A phenylalanine on a loop, near a proline and an isoleucine, gives this site on a Bacteroidota peptidyl-prolyl cis-trans isomerase its oily character. Every structure and outcome here comes from computer prediction, and none from an assay.

The target's sequence: MKRIIFFLFCISFISCKKDLRLFDQDPKTFLIQYGTENPETKVKVHTVGGDFVIKLHTETPLHRANFIRNVKAGYYVSRMFYRNIYRMGIQGGGEYMDQLDFLVPPEYRPEFTHKRGAVAMARYDEGNPDRASSPTEFYIITNEAEARQLNGLYVVFGEVIEGMEVVDAIQAGKEYNERPAIPVFFRIDVVEE

The starting minibinder, 63 residues long: MPDINITKYTTKEELDELAEEMVDNFKTKEEVIAFIEEQVEKLGESAKIQLYRLLFNIVELLR

Predicted complex (target, then binder):
């Protein structure tokens, strides 16, 4: 009778969450190096209602690198769009309790405005004089007219290039005080090139 | 399909495991949606987040 080695060194699951904290590392220096080593520019967002594709701007290298790092680390597995910004867009990503120990330095580009399909990084105002971005919370614009006032104040780092109707459907859902009545969960993968 | 006591499942890992136990009861995502929406109606707002996470988990397993 063979002994089954039951090791479950399937360690793989119980401890899969990577620590995304930077500790003593400078965020700008780290993200420049990470982005050099990880050059991907496209991700796919999967929802029950359908999929959409985001192209990340190479001209915002810190925000591109940070987003790809989150995707590759599995941070965006089973997260939700937790805010419908009335007539403007949808917001999702990290939850309040998942704060990391760094912010993404601002890298505003005047050519990247909050047009329909724009993907931008959220940020807090309080305690943030440099207007540095959240490392995990992002939003997607559905209505440019409502979002023009954000230009130059929040970093646009990508755009939806496929499946914008899925984004529209998420925003069209019922909401109470900008909270969606139907929570929409998602997973994000890198698109193989 | 019997009703779910979803309040027993408080972590992501527990909901992942529940999805794996349930997925063979469904053939299409439309069946999962119908079941989960029925459960939301029966159990109310307090269960909604867990139920929609379960929906997503099951549909991902059907892919």
């Amino acid at each position: 009778m063979k002994r089954i080695i039951f090791f479950l060194f399937c360690i793989s699951f119980i401890s899969c969450k990577k620590d995304l904290r930077l500790f003593d590392q400078d965020p700008k220096t780290f993200l420049i190096q990470y982005g050099t080593e990880n050059p991907e520019t496209k991700v796919k967002v999967h929802t029950v209602g359908g999929d959409f594709v985001i192209k990340l701007h190479t001209e915002t290298p810190l925000h591109r690198a940070n987003f790809i790092r989150n995707v590759k680390a599995g941070y965006y597995v089973s997260r939700m769009f937790y805010r419908n910004i009335y007539r403007m867009g949808i917001q999702g990503g990290g939850e309040y309790m998942d704060q990391l120990d760094f912010l993404v330095p601002p890298e505003y580009r005047p050519e990247f405005t909050h047009k329909r399909g724009a993907v931008a990084m959220a940020r807090y105002d309080e305690g943030n004089p440099d207007r540095a971005s959240s490392p995990t919370e992002f939003y997607i614009i559905t209505n440019e007219a409502e979002a023009r006032q954000l230009n130059g104040l929040y970093v646009v780092f990508g755009e939806v290039i496929e499946g914008m109707e899925v984004v529209d459907a998420i925003q069209a859902g019922k909401e109470y005080n900008e909270r969606p009545a139907i929570p929409v969960f998602f997973r994000i993968d890198v698109v193989e090139e | 399909m019997p009703d779910i006591n979803i309040t027993k499942y408080t972590t992501k890992e527990e909901l992942d495991e529940l999805a794996e136990e349930m997925v063979d009861n469904f053939k299409t995502k439309e069946e999962v949606i119908a079941f989960i929406e029925e459960q939301v109606e029966k159990l109310g707002e307090s269960a909604k987040i867990q139920l929609y996470r379960l929906l997503f988990n099951i549909v991902e397993l059907l892919r």

That phenylalanine is target F185, and the binder meets it with helix 3, where Y52, R53 and F56 all lie against it. At one end of the helix, binder K48 hydrogen-bonds to the backbone of target A181. At the other, binder E60 and R63 form salt bridges with target R187 and D51, respectively. All swaps are in the binder, and each variant is compared with the incumbent, the best design so far.

What happens with K12->I + R53->E + N57->S + R63->Y? Binder R53 hydrogen-bonds to target S78, which K12 and N57 only graze, while R63 holds target D51 and the T47 backbone.

Binding is predicted to weaken sharply, with no reliable placement of the binder. Losing both arginines' polar contacts is a plausible cause, though the swaps cannot be separated.

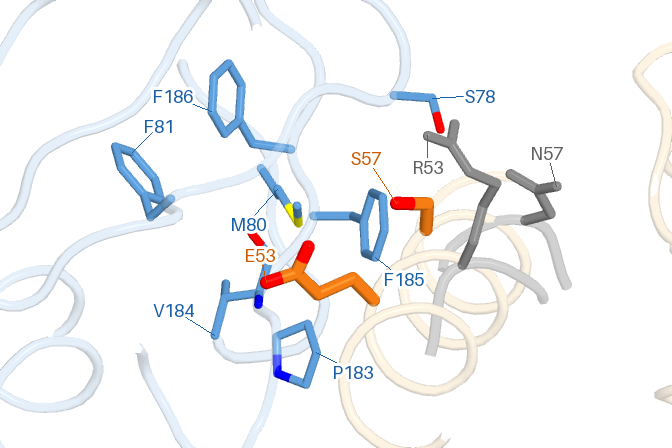
R53->E + N57->S overlaid on the incumbent's pose near target S78 and F185, with old side chains gray, new ones orange and target residues blue. Here and below, any dashes link polar atoms that lie close in one sampled model; the text follows the consensus of the predictions, so the two can differ.

How does K29->M + Y52->V + F56->L fare? Binder K29, on helix 2, hydrogen-bonds to the backbone of target V48. Binder Y52 covers target I182, P183 and F185, and F56 nestles among target V48, S78, F185, F186 and R187.

This variant is predicted to weaken binding greatly, and its pose is uncertain. Smaller aliphatic side chains probably cannot cover the surface that the two rings span.

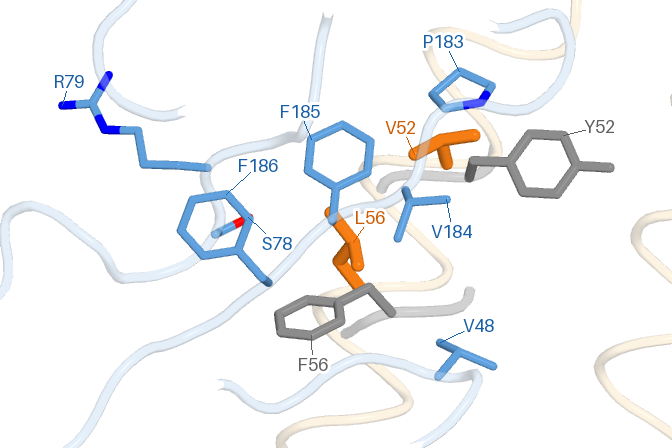
F56->L + Y52->V on the incumbent's pose, near target V48, P183 and F185.

What about M22->I + V32->A + I58->L? These positions lie one on each helix, and none keeps steady contact with the target.

The swaps are predicted to weaken binding severely, leaving no trustworthy pose. Interface contacts do not explain this, although the binder's own packing may suffer.

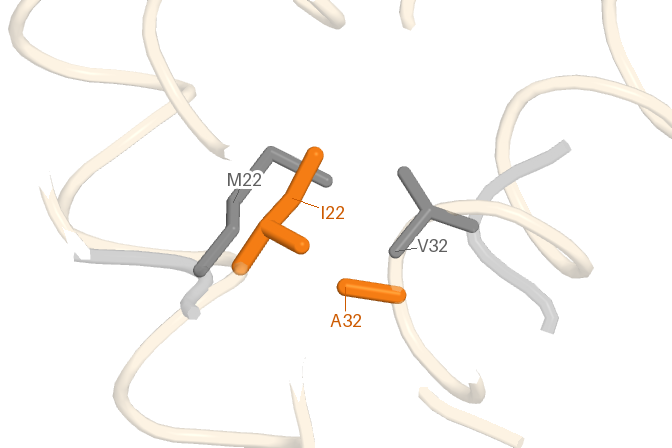
M22->I + V32->A, with no target residue near enough to draw.

Where does K12->F + N57->V + E60->M lead? Binder K12, on helix 1, brushes target V77 and S78, N57 brushes target S78, and E60 pairs with target R187.

The variant is predicted to strengthen binding and becomes the incumbent. In a shifted pose, F12 rests on target F185, M60 meets target H46, and V57 grazes target L8. Binder R63 gains a hydrogen bond to target H46, while I49 leaves target P183 and Y52 leaves target F185. Together, the new contacts may outweigh the lost salt bridge.

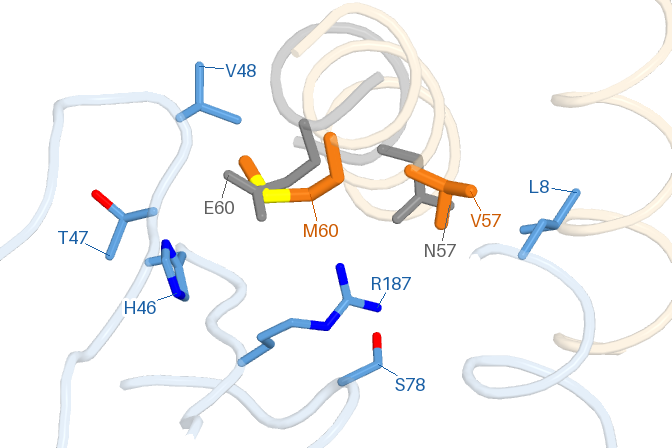
E60->M + N57->V near target L8, H46, S78 and R187.

What follows from F12->I + D16->N + Y52->E + R63->E? Binder D16 has no steady partner, F12 touches target F185, Y52 covers target I182 and P183, and R63 engages target H46 and D51.

Binding is predicted to weaken drastically, and no dependable pose emerges. One new glutamate would face a nonpolar patch and the other an aspartate, both probably unfavorable.

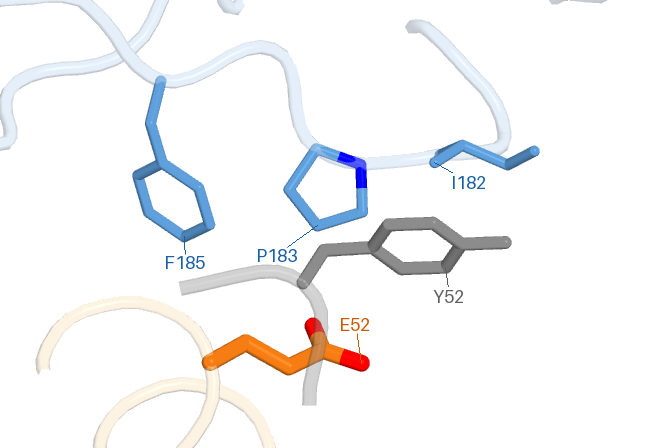
Y52->E beside target I182, P183 and F185.

How does binding respond to F12->A + D16->E + M60->E? Binder F12 and M60 lean on target F185 and H46, respectively, while D16 holds nothing steadily.

It is predicted to weaken, so the incumbent stays. Binder A12 has no lasting contact, although E16 reaches target I14, Y52 regains target F185, and E60 touches target F13 and bridges to target R187 again. These gains apparently fail to replace the two hydrophobic side chains.

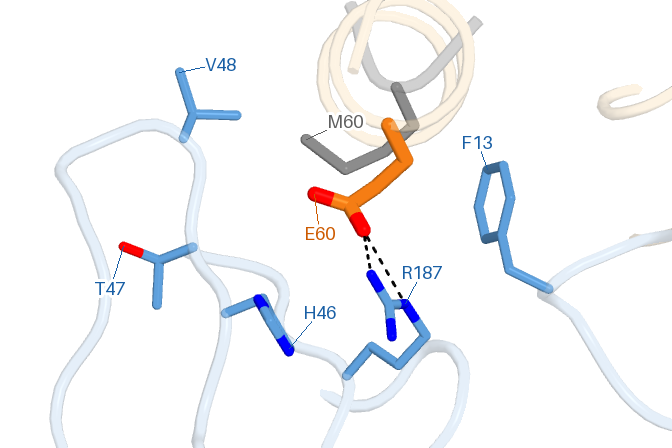
M60->E near target F13, H46 and R187.

What does E20->T + R53->K + F56->I do? Binder E20 skims target R3 and L8, R53 engages target S78 and F185, and F56 sits between target V48 and F185.

It is predicted to weaken binding greatly, with the pose unresolved. Branched isoleucine may fit poorly where a flat ring lies, though the shorter lysine could also contribute.

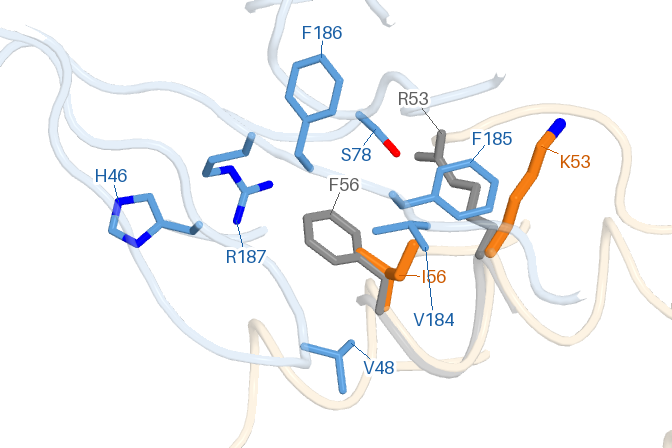
F56->I + R53->K on the incumbent's pose, near target V48, S78 and F185.

And D16->E + M22->I + A34->K + R53->Q? Of the original residues, only R53 has steady contacts, hydrogen-bonding to target S78 and lying against target F185.

Binding is predicted to strengthen, and all four swaps pass into the new incumbent. Binder Q53 keeps both contacts, suggesting that they need no positive charge, while the other three still lack steady partners. The pose shifts: F12 moves from target F185 to target V77 and S78, and K29 settles against target V48 as I33 loosens from it. No single swap can take the credit.

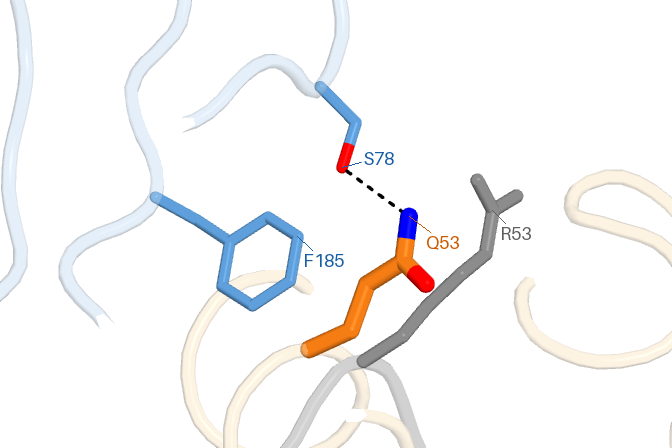
R53->Q beside target S78 and F185.

What comes of E16->W + E17->F + I33->V? The two helix 1 glutamates have no lasting target contact, and I33 only grazes target V48.

The combination is predicted to weaken binding sharply, with no reliable pose. The old contacts offer little explanation, but trading charges for large rings may disturb helix 1.

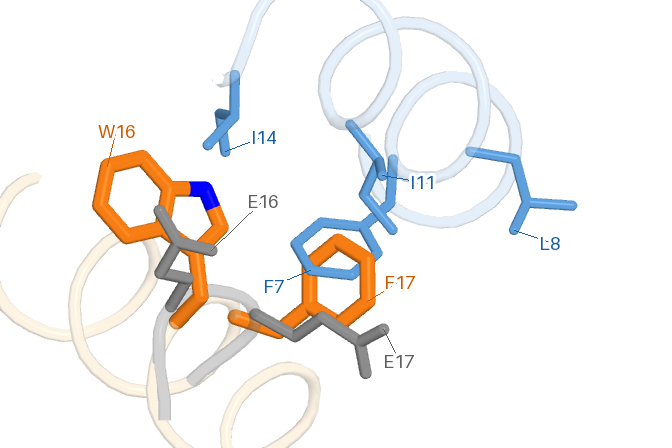
E16->W + E17->F on the incumbent's pose, near target F7, L8, I11 and I14.

How about E13->F + E20->F + I22->Y + R63->T? The first three residues make no steady target contact, whereas R63 hydrogen-bonds to target H46 and pairs with target D51.

Here binding is predicted to weaken greatly. Binder T63 loses both partners, and of the new rings only F13 even brushes the target, at I14. Packing also disappears between F12 and target V77, and between K29 and target V48. Threonine is probably too short to replace arginine, and it lacks the charge.

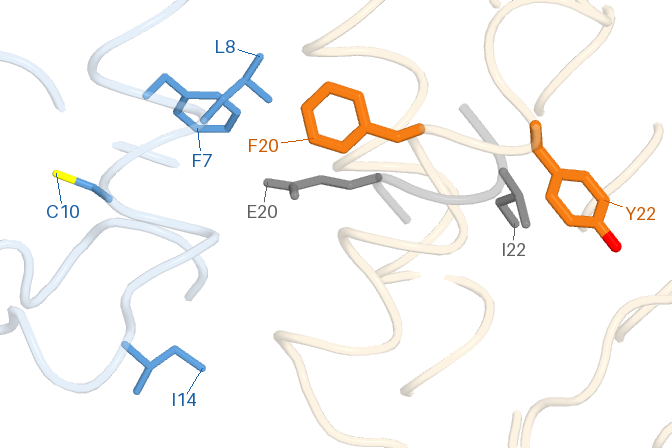
E20->F + I22->Y, with target F7, L8, C10 and I14.

Which way does F12->G + E21->H + F56->Y go? Binder F12 lies on target V77 and S78, E21 has no steady partner, and F56 fills the center of the site beside target F185 and F186.

These swaps are predicted to weaken binding severely, and the binder's placement becomes uncertain. Tyrosine's hydroxyl may be hard to accommodate, while glycine removes a ring and can loosen a helix.

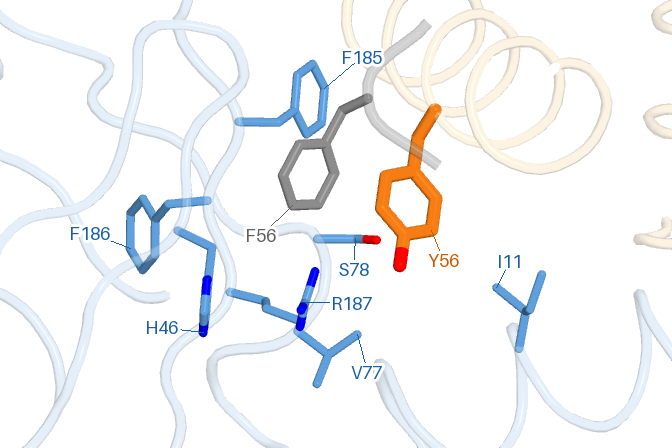
F56->Y among target H46, S78, F185, F186 and R187.

What is the effect of E20->I + D24->F + Y52->L + R63->N? Neither acidic residue touches the target steadily, but Y52 covers target I182 and P183, and R63 holds target H46 and D51.

Binding is predicted to weaken steeply, with no dependable pose. Leucine offers less surface than tyrosine and asparagine cannot form a salt bridge, so either loss could matter.

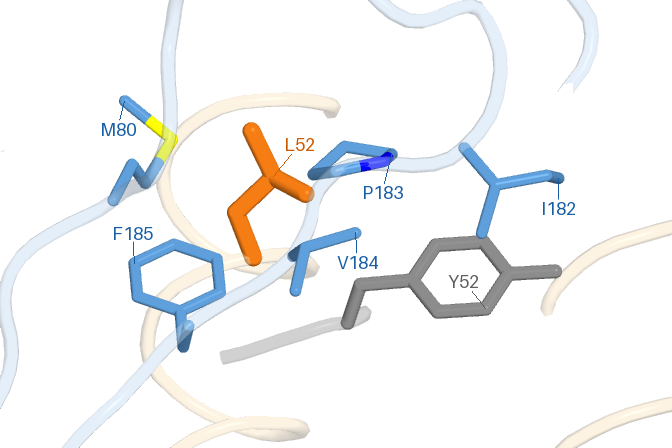
Y52->L on the incumbent's pose, near target I182, P183 and F185.

What if the swaps are E20->Y + E21->Y + K48->I + Q53->W? The glutamates lack steady partners. Binder K48 bonds to the backbone of target A181 and lies along target P183, while Q53 engages target S78 and F185.

The variant is predicted to weaken binding greatly, leaving its pose unclear. Isoleucine cannot supply lysine's hydrogen bond, and tryptophan may crowd target S78.

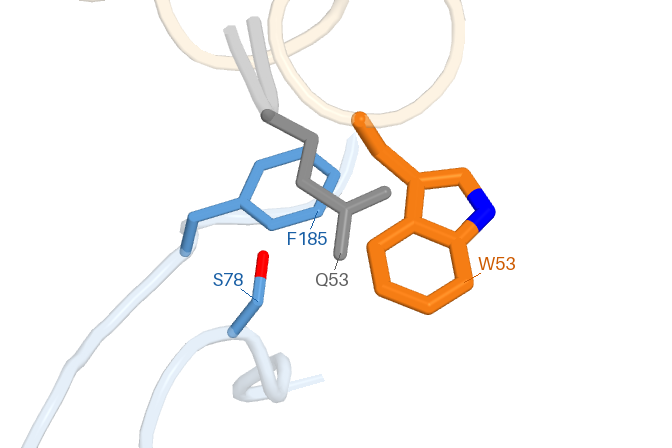
Q53->W beside target S78 and F185.

How does F12->R + E21->Q + K29->R + M60->D compare? Binder F12 rests on target V77 and S78, K29 holds target V48, M60 skims target H46, T47 and V48, and E21 has no lasting contact.

It is predicted to weaken binding drastically, and no pose is convincing. Charges at positions 12 and 60 may suit these surroundings less well than nonpolar groups do.

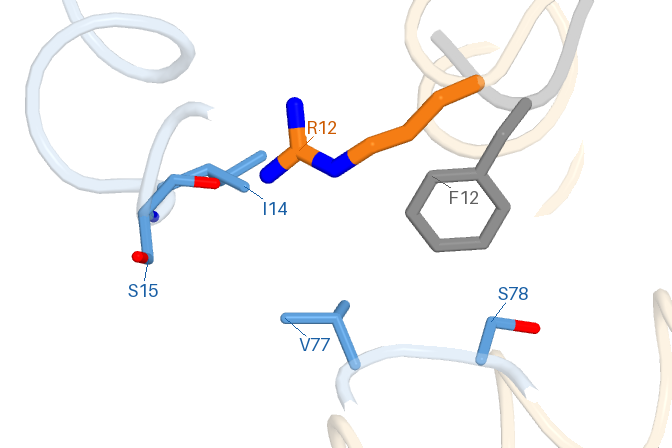
F12->R on the incumbent's pose, near target I14, S15, V77 and S78.

What results from F12->Y + E16->L + E21->W + I49->M? Binder F12 touches target V77 and S78, I49 now lies against target F185, and neither glutamate has a steady partner.

Binding is predicted to weaken sharply, without a reliable pose. The added hydroxyl, the more flexible methionine or the oilier helix 1 could each be responsible.

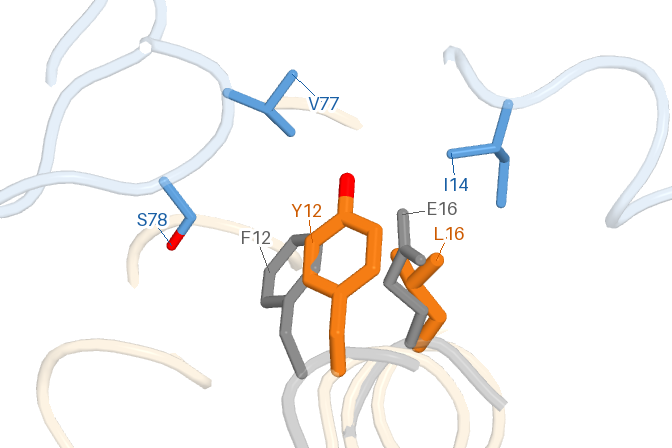
F12->Y + E16->L on the incumbent's pose, near target I14, V77 and S78.

The best design overall carries K12->F + D16->E + M22->I + A34->K + R53->Q + N57->V + E60->M. It is predicted to bind far better than the start, with a confidently modelled interface.

Its sequence: MPDINITKYTTFEELEELAEEIVDNFKTKEEVIKFIEEQVEKLGESAKIQLYQLLFVIVMLLR

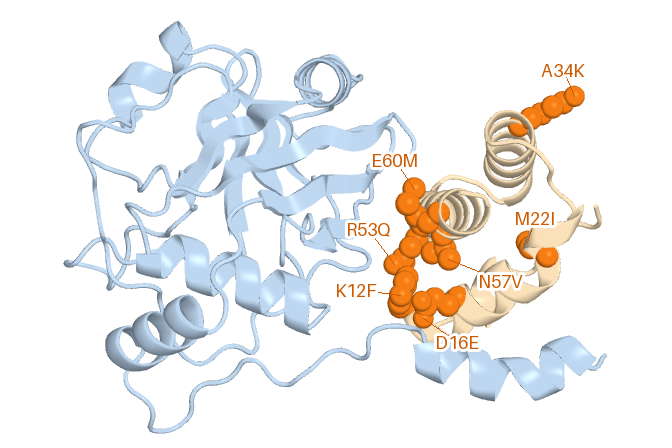
The final complex, with the target pale blue, the binder pale orange and side chains that differ from the start as orange spheres.

The predictions favor a nonpolar center on the binder: F56 between target V48 and F185, Y52 over target I182 and P183, I49 against target F185, V59 against target V48, and F12 on target V77 and S78. Around it they favor hydrogen-bond donors, with K29 and K48 reaching the backbones of target V48 and A181, Q53 meeting target S78, and positively charged R63 joining target H46 and D51.

Because the swaps come in groups, the warnings are inferences. The predictions argue against shrinking the rings at binder positions 12, 52 and 56, replacing R63, putting an acid at position 60, or trading the acidic residues of helix 1 for bulky hydrophobic ones.